The target is a dodecin domain-containing protein from Nonomuraea. The site comprises one face of a helix, the strands beside it and two flanking loops, and the binder is an antibody Fv. All structures and binding effects described here are computational predictions, with no experimental measurement behind them.

Target sequence: MHKTDPFPFELSVTVSERTPAAIEAAAYPLAERFFGSDAEVHVVSAKVQPDPDHHDRFTATVVFRRTIT

Starting Fv: VH: QVQLVQSGAEVKKPGSSVKVSCKASGYTFTNDIFHWVRQAPGQGLEWMGEILPKIGMKDYNQRFKGRVTITADESTSTAYMELSSLRSEDTAVYYCARSEGIAGRGIEIWGQGTLVTVSS VL: DIVMTQTPLSLSVTPGQPASISCRSSQSLLGGGGKTLLHWYLQKPGQSPQLLIYEAKHRFSGVPDRFSGSGSGTDFTLKISRVEAEDVGVYYCMQRLQDPSTFGQGTKLEIK

Predicted starting complex, target first:
């Protein structure tokens, strides 16, 4: 069953963390703050690359969208 | 169809090292996260560490840090776990497993397990 | 580390009867954005673990609807509405809110 969402709203955040779990822990609260505590969100994409200034950290750009139910 | 196929069982002496492989098939070795989880005979599950193979981002359970090394080879779609300075309490089945990237769905796909026996 | 505590550790059930397994975390598993980072696994005898329930309440693909999960924060429950012989094994809850991921001690389900 298809639902048309003509203009989905997306949020892109960039975080710098050491591990995949730390990226999630940093990124999801930012999405919650933006969309509100009542909203459910999901990740559309995540691009991760080494942090050039910190050899043991990674910068992740995570794109969120509201989950439509 | 994603499958994780692990290398065969090994018998090792205390003080030696073991390297277990985990080959992903039916699946592009991508932004997903690979985990290593072990289970001693008759015991529960213990998470050892993780790697995001594309960029080499990894983390270890600190109780193993210093003895465990997790790596991956994109060209062969294979992840590896090496455990050094083996002790008898390291006798366990070692699982590789996969979770979908930054999506938070838990650990979805598990290999068949590799029994490592450490005895004199 | 987040400590995960399961009760009971062993459960013997007559076929066709319900079963309920509790899991408690030492801290909240809310990750933000509507996500609860608590997952349930079944390890059947001689097999690898398999995912049953993700994010506290969602059945993984192929999991029968007699399995359900509930709870939030620190208290979680897995229910089997009608136990079948194929449900025998050890059930684990697991958190993925922070590394190291940690598992409960396991609950062994047997048929009597």
């Amino acid at each position: 069953m298809h639902k048309t969402d003509p203009f989905p709203f997306e949020l892109s955040v960039t975080v710098s963390e050491r591990t995949p779990a730390a990226i999630e822990a940093a990124a999801y609260p930012l999405a919650e703050r933006f969309f509100g505590s009542d909203a459910e969100v999901h990740v559309v994409s995540a691009k991760v690359q080494p942090d050039p200034d910190h050899h043991d950290r990674f910068t992740a750009t995570v794109v969120f969208r509201r989950t439509i139910t | 169809q994603v499958q994780l196929v692990q290398s065969g069982a090994e018998v090792k002496k205390p003080g030696s090292s073991v390297k277990v492989s985990c080959k992903a098939s039916g699946y592009t070795f991508t932004n997903d996260i690979f985990h290593w989880v072990r289970q001693a005979p008759g015991q529960g599950l213990e998470w050892m560490g993780e790697i995001l193979p594309k960029i080499g981002m990894k983390d270890y359970n600190q109780r193993f840090k210093g003895r465990v090394t997790i790596t991956a080879d994109e060209s062969t779609s294979t992840a590896y776990m090496e455990l050094s300075s083996l002790r008898s309490e390291d006798t366990a089945v070692y699982y590789c497993a996969r979770s979908e990237g930054i999506a938070g769905r838990g650990i979805e796909i598990w290999g068949q397990g590799t029994l490592v026996t450490v005895s004199s | 580390d987040i400590v995960m505590t399961q009760t009971p550790l062993s459960l013997s059930v007559t076929p066709g009867q319900p079963a309920s397994i509790s899991c408690r975390s030492s801290q909240s598993l809310l990750g933000g954005g509507g996500k609860t980072l608590l997952h349930w696994y079944l390890q059947k005898p001689g097999q690898s673990p398999q995912l049953l329930i993700y994010e506290a309440k969602h059945r993984f693909s192929g999991v029968p609807d007699r399995f359900s999960g509930s709870g939030s924060g620190t208290d979680f429950t897995l229910k089997i509405s009608r136990v079948e012989a194929e449900d025998v094994g050890v059930y684990y809850c697991m958190q993925r809110l922070q590394d190291p991921s940690t598992f409960g001690q396991g609950t062994k389900l047997e048929i009597k």

Binder residues carry the prefix H: (heavy chain) or L: (light chain) and are numbered sequentially along each chain; unprefixed residues belong to the target. Initially, the heavy chain covers a hydrophobic patch formed by Pro20, Ile23, Val48 and Phe58, while CDR-L1 reaches Tyr28, Glu40 and Val41. Each mutant is compared with the parent, the best design up to that point.

## Mutant 1

If H:Ile55Tyr/L:Gly33Asp/L:Leu37Phe/L:Leu97Phe is introduced, the predicted verdict for binding is severe impairment. In the parent, H:Ile55 rests against Val48 and Phe58, and L:Gly33 shares a backbone hydrogen bond with Val41. The mutant cannot be placed reliably on the target, so crowding by three new aromatic rings, or repulsion of the aspartate near Glu40, remains conjecture.

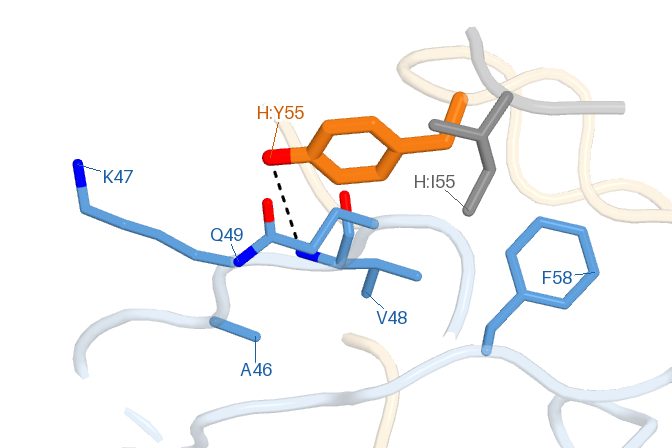
H:Ile55Tyr near Val48 and Phe58, with the old side chain in gray, the new in orange and target residues in blue. The close-ups each come from a single predicted structure, whose polar contacts are dashed; some don't hold up in repeat predictions, and the text doesn't count them.

## Mutant 2

Checked in silico, H:Phe34Ile/H:Ile55Val/L:Gly33Lys looks like a downgrade. H:Val55 retains Val48 and Phe58, and L:Lys33 exchanges the Val41 hydrogen bond for bonds to Glu32, Gly36 and Ala39, but H:Ile102 leaves Pro20. Neither H:Phe34 nor its replacement steadily touches the target, so any cost there is presumably indirect. The contacts do not clearly explain the decline.

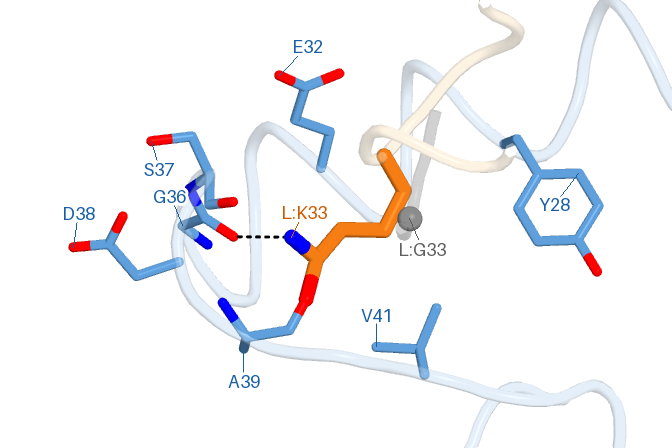
L:Gly33Lys with Tyr28, Glu32, Gly36, Ala39 and Val41.

## Mutant 3

If the binder takes on H:Ile55Val/L:Gly32Ser/L:Gly34Lys/L:Leu37Gln, its engagement with the target is expected to be greatly enhanced. Where two glycines only grazed the surface, L:Ser32 meets Tyr28, Pro29 and Glu32, and L:Lys34 lies along Asp38, Ala39 and Glu40. L:Gln37 hydrogen-bonds to Glu24, as a leucine side chain cannot, and L:Arg96 gains a salt bridge to the same residue. H:Val55 adds Gln49 and Pro50.

Polar and basic groups plausibly suit this acidic surface, although no substitution is isolated. This mutant becomes the parent.

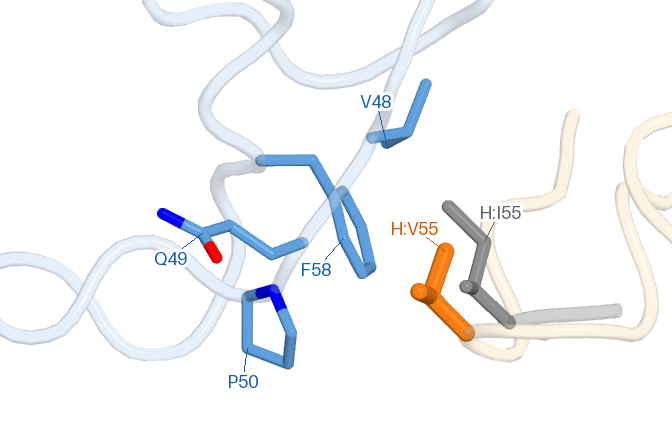
H:Ile55Val with Val48, Gln49, Pro50 and Phe58.

## Mutant 4

Modelled binding after H:Gly101Leu/H:Gly104Leu/L:Gly31Ile improves. None of these glycines made a steady contact. Now H:Leu101 covers Pro20, H:Leu104 lies against Glu24 and Tyr28, and L:Ile31 spans Glu24, Ala25 and Tyr28. H:Ile102 leaves Ala46 but gains backbone hydrogen bonds to Glu24 and Tyr28. The joint benefit probably comes from burying more of the helix, and all three substitutions pass into the new parent.

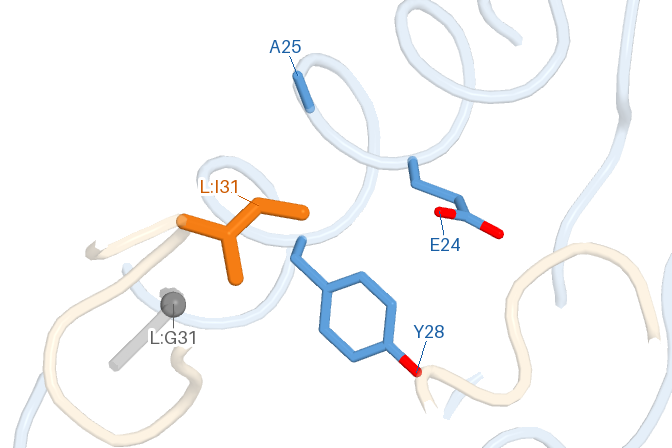
L:Gly31Ile beside Glu24, Ala25 and Tyr28.

## Mutant 5

With H:Ile102Gln/L:Arg96Leu, the computed verdict is impairment. H:Ile102 fits among Ile23, Glu24, Tyr28, Val43 and Val62, whereas glutamine keeps only Val43 and a backbone bond to Tyr28. An amide is probably a poor match for this largely apolar groove between helix and strands. The L:Arg96 salt bridge to Glu24 and the L:Asp99 hydrogen bond to Thr19 also disappear, so the cause is not isolated.

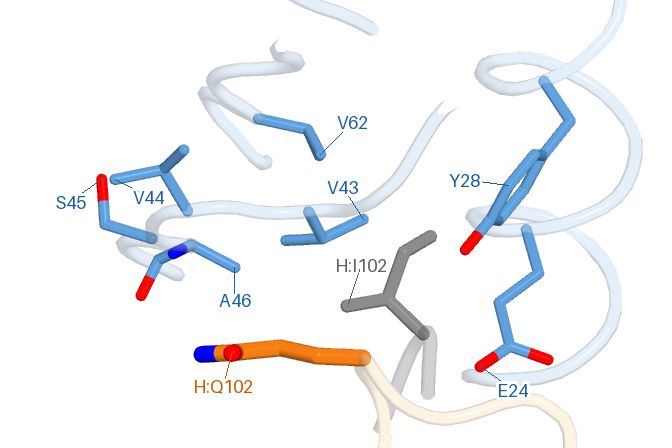
H:Ile102Gln with Glu24, Tyr28, Val43 and Val62.

## Mutant 6

In silico, H:Gly56Ala/H:Ala103Ser/H:Leu104Tyr looks neutral. H:Tyr104 keeps the leucine's contacts and adds a hydrogen bond to the Glu24 backbone, while the two small residues stay peripheral. H:Ile102, however, loses its hold on Tyr28, which may cancel the gain. The parent is retained.

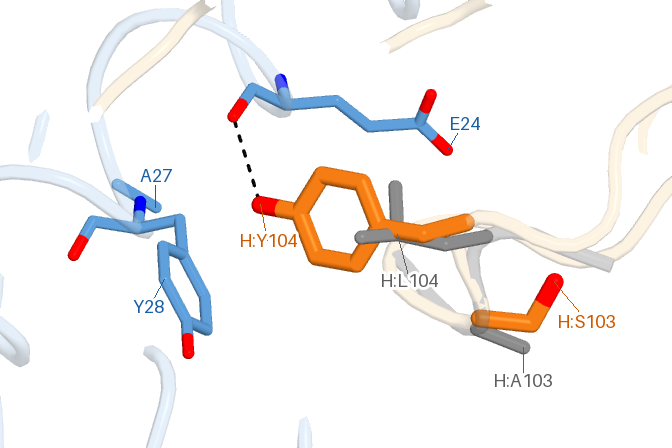
H:Leu104Tyr/H:Ala103Ser near Glu24, Ala27 and Tyr28.

## Mutant 7

If the binder acquires H:Ile33Thr/H:Ala103Ser/L:Ser32Ala/L:Asp99Leu, its engagement is predicted to be impaired. H:Thr33 still meets Pro20, and L:Ala32 stays on Tyr28 and Glu32 while adding Pro29. L:Leu99 replaces the hydrogen bond to Thr19 with packing against Thr19 and Ala21. A smaller, more polar cover for Pro20 may contribute, but the contacts single out no cause.

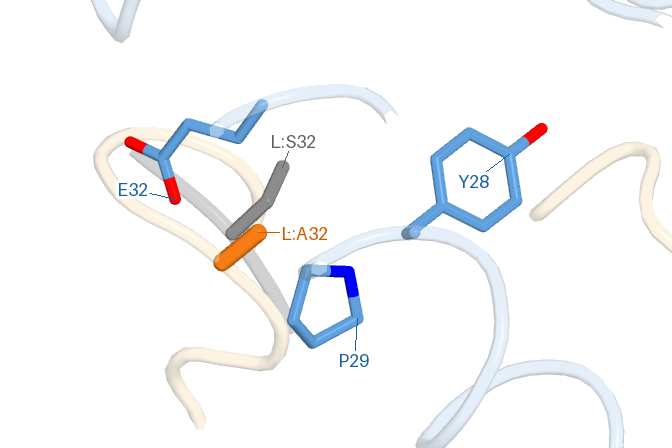
L:Ser32Ala with Tyr28, Pro29 and Glu32.

## Mutant 8

Computed binding after L:Lys34Phe/L:Arg96Met remains comparable. The phenylalanine trades the lysine's Asp38 and Glu40 for Glu32, Ser37 and Val41, and the methionine gives up the Glu24 salt bridge. Either that bridge contributes little or the new aromatic packing compensates for it. Neither substitution is kept.

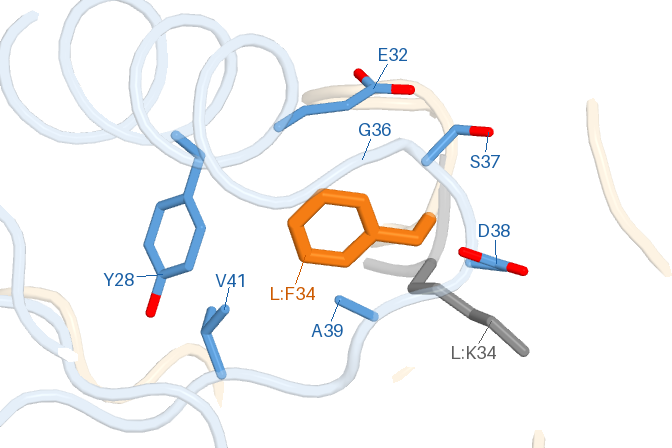
L:Lys34Phe with Glu32, Ser37, Asp38 and Val41.

## Mutant 9

If H:Leu101Asp/L:Ile31Asn is introduced, the prediction is weaker binding. H:Asp101 abandons Pro20 and finds no stable partner. L:Asn31 hydrogen-bonds to Glu24 but no longer covers Ala25, and H:Ile102 loses both backbone bonds to the helix. Polar groups seem unable to replace apolar ones of similar size here, and a carboxylate may be unwelcome near Glu24.

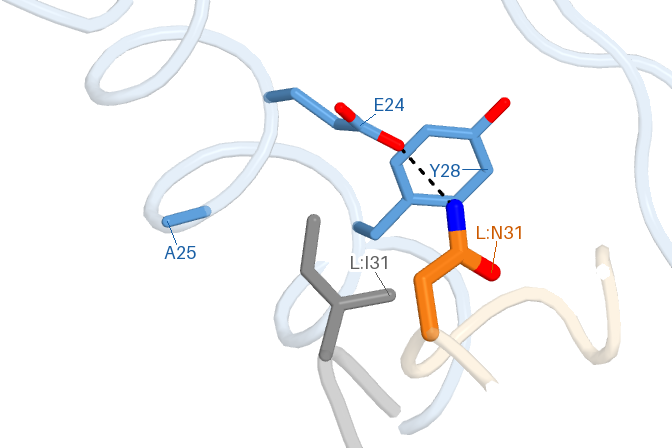
L:Ile31Asn beside Glu24, Ala25 and Tyr28.

## Mutant 10

Assessed computationally, H:Asn31Phe/H:Gly56Ile/H:Leu104Ile/L:Arg96Phe appears to be a step down. H:Phe31 lies against Lys47 and Val48 at the price of a hydrogen bond to the Ala46 backbone. The β-branched H:Ile104 largely withdraws from the helix, and the salt bridges from L:Arg96 to Glu24 and L:Lys35 to Glu40 are lost. The added hydrophobic surface apparently fails to repay these losses.

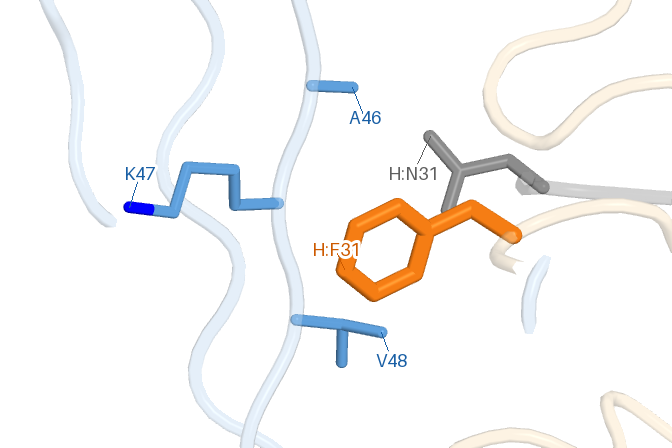
H:Asn31Phe with Ala46, Lys47 and Val48.

## Mutant 11

With H:Met57Tyr/L:Lys35Phe, engagement is expected to weaken. The flexible methionine touches Arg18, Thr19, Pro20, Ile23 and Phe58; the more rigid tyrosine misses Ile23, and nearby H:Glu50 and H:Asp59 lose Pro20 and Thr19, respectively. L:Phe35 stays on Tyr28 and adds Val41 but cannot pair with Glu40. Poorer fit, the lost charge or both could be responsible.

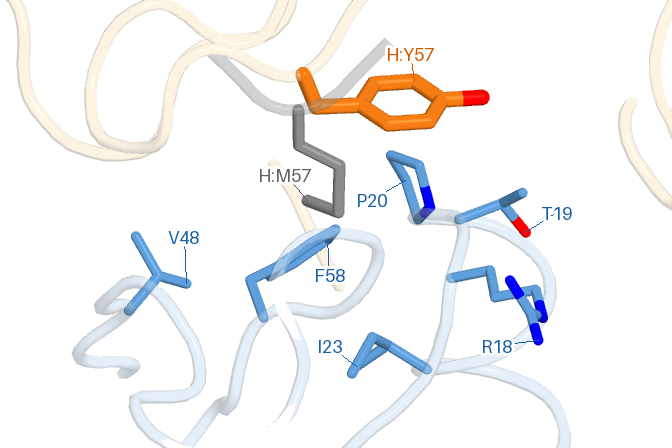
H:Met57Tyr with Arg18, Thr19, Pro20, Ile23 and Phe58.

## Mutant 12

Predicted binding after H:Glu50Leu/H:Leu101Ile/L:Leu97Gly/L:Asp99Asn deteriorates. H:Leu50 keeps Pro20, but H:Ile101 meets Val48 in place of Pro20, and H:Ile102 no longer rests against Tyr28. L:Asn99 releases Thr19, while the new glycine may loosen CDR-L3. The shift in CDR-H3 suggests that side-chain shape matters as well as hydrophobicity.

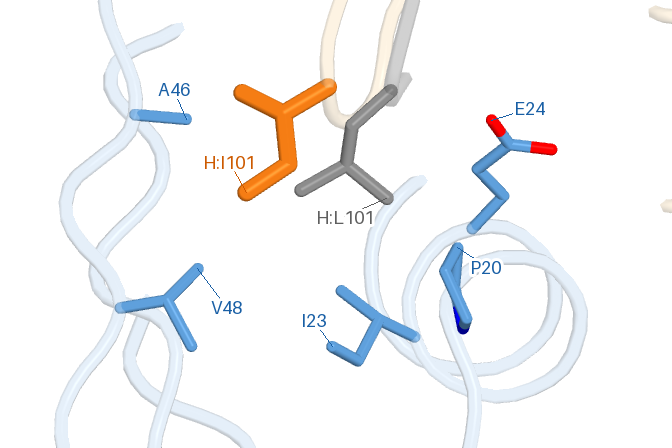
H:Leu101Ile with Pro20, Ile23 and Val48.

## Mutant 13

If H:Ile102Leu/L:Gly33Lys is introduced, the modelled verdict is improvement. H:Leu102 gives up Val43 but preserves the other groove contacts and both backbone bonds. L:Lys33 retains the backbone bond to Glu32, reaches Ser37 and forms a salt bridge with Asp38.

The added charge pair is a plausible explanation, though it is not tested alone. The same lysine formed no such bridge in mutant 2, so its value may depend on its neighbours. This mutant becomes the parent.

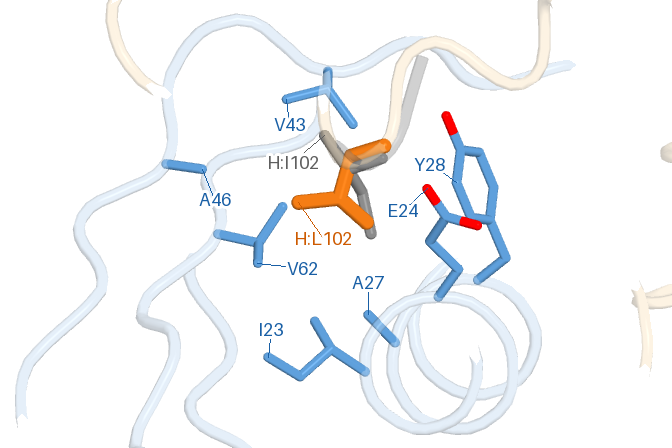
H:Ile102Leu among Ile23, Glu24, Tyr28, Val43 and Val62.

## Mutant 14

Checked in silico, H:Lys58Ser/L:Ser32His makes little difference. H:Ser58, like the lysine, only skirts Arg18. L:His32 exchanges Pro29 for Tyr28 and stays against Glu32 without the serine's hydrogen bond. L:Asp99 also leaves Thr19, suggesting that neither bond is essential. The parent stands.

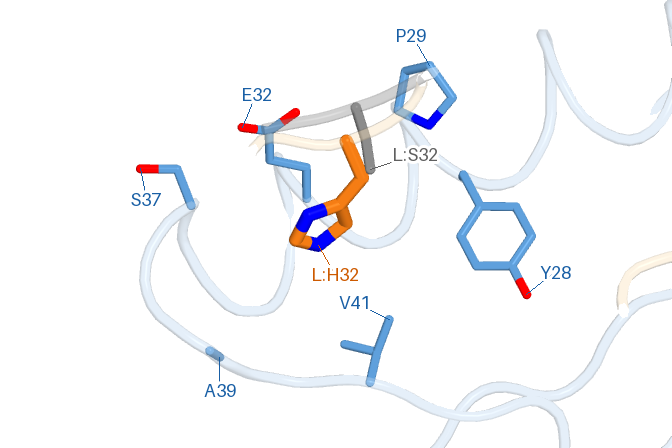
L:Ser32His near Tyr28, Pro29 and Glu32.

## Mutant 15

If the binder takes on H:Glu50Arg/H:Asp59His/H:Leu101Lys, its engagement is predicted to be severely impaired. H:Arg50 still touches Pro20, but H:His59 loses Thr19, and H:Lys101 leaves Pro20 to brush Val43 and Val44. H:Met57 also loses Arg18 and Ile23. The combined shift toward positive charge probably suits this apolar patch, bordered by Arg18, poorly.

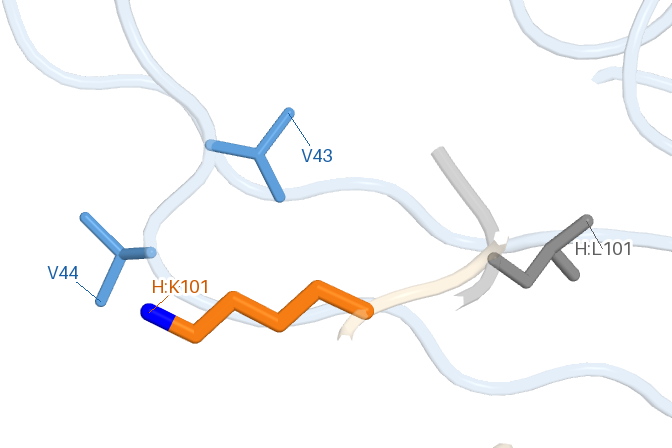
H:Leu101Lys near Val43 and Val44, with the old binder laid onto the new pose.

## Mutant 16

Modelled binding after H:Asn31Leu/H:Leu102Phe/L:Ile31His/L:Ser32His declines. H:Phe102 touches more of the groove, adding Ala27, Val43 and Ala46. However, H:Leu31 forfeits the hydrogen bond to Ala46, L:His31 shifts from Glu24 to Tyr28, and the bonds from L:Lys33 to Glu32 and L:Gln37 to Glu24 disappear. The larger residues may gain packing at the expense of the light chain's fit.

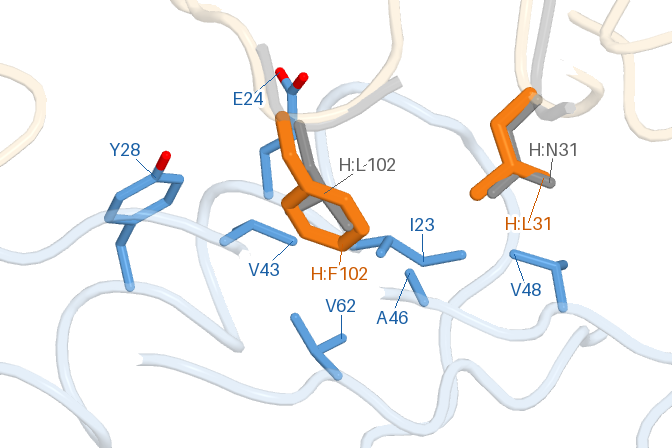
H:Leu102Phe/H:Asn31Leu with Ile23, Tyr28, Val43, Ala46 and Val48.

## Mutant 17

With H:Arg105Pro/L:Ser32Thr/L:Arg96Ser, the computed verdict is essentially no change. H:Pro105, like the arginine, has no steady contact, and L:Thr32 adds Tyr28 while dropping the serine's bond to Glu32. Glu24 loses L:Arg96 and L:Gln37, and H:Leu104 leaves the helix. A new salt bridge from L:Lys34 to Glu40 and extra packing by H:Leu101 and H:Leu102 may compensate. The parent is unchanged.

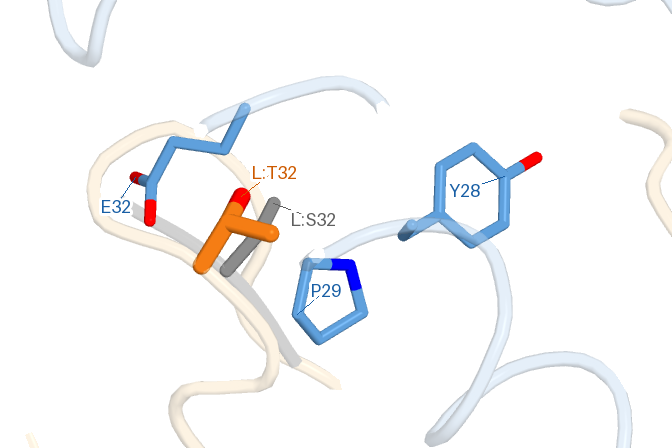
L:Ser32Thr with Tyr28, Pro29 and Glu32.

## Mutant 18

In silico, H:Thr30Glu/H:Lys58Ile/H:Glu100Gln looks equivalent to the parent. These positions touch the target marginally at most, before or after, which probably explains their tolerance of altered charge. The substitutions are not adopted.

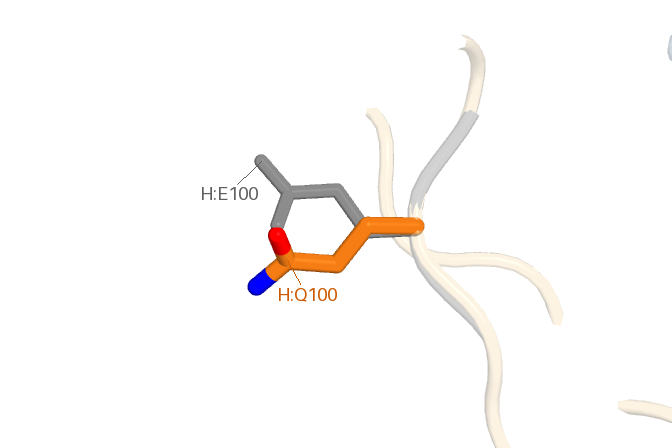
H:Glu100Gln, with no target residue close enough to be drawn.

## The resulting design

The best design overall is mutant 13, which combines the substitutions of mutants 3, 4 and 13. It is predicted to bind far better than the starting Fv, and its interface is modelled with confidence.

Final sequence: VH: QVQLVQSGAEVKKPGSSVKVSCKASGYTFTNDIFHWVRQAPGQGLEWMGEILPKVGMKDYNQRFKGRVTITADESTSTAYMELSSLRSEDTAVYYCARSELLALRGIEIWGQGTLVTVSS VL: DIVMTQTPLSLSVTPGQPASISCRSSQSLLISKKKTQLHWYLQKPGQSPQLLIYEAKHRFSGVPDRFSGSGSGTDFTLKISRVEAEDVGVYYCMQRLQDPSTFGQGTKLEIK

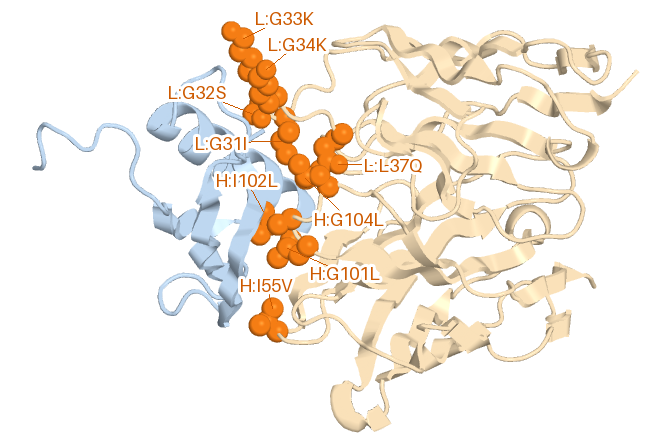
The final complex, with the target in pale blue, the binder in pale orange and side chains that differ from the start as orange spheres.

The predictions favor aliphatic side chains over the helix and adjoining strands: H:Leu101 and H:Ile33 on Pro20, H:Val55 on Val48 and Phe58, the flexible H:Met57 reaching Ile23, H:Leu102 in the groove, and H:Leu104 and L:Ile31 along the helix face. Toward the acidic residues they favor hydrogen-bond donors and positive charge, with L:Gln37 at Glu24, L:Ser32 at Glu32, and L:Lys33, L:Lys34 and L:Lys35 around the loop bearing Asp38 and Glu40. L:Ser32, L:Lys34, L:Arg96 and H:Leu104 appear replaceable in some combinations.

Because substitutions were always made in groups, these preferences are inferences. With that caveat, the predictions argue against charged or polar replacements for H:Leu101 and H:Leu102, against added positive charge around Pro20, and against bulky rings whose packing comes at the cost of several existing polar contacts.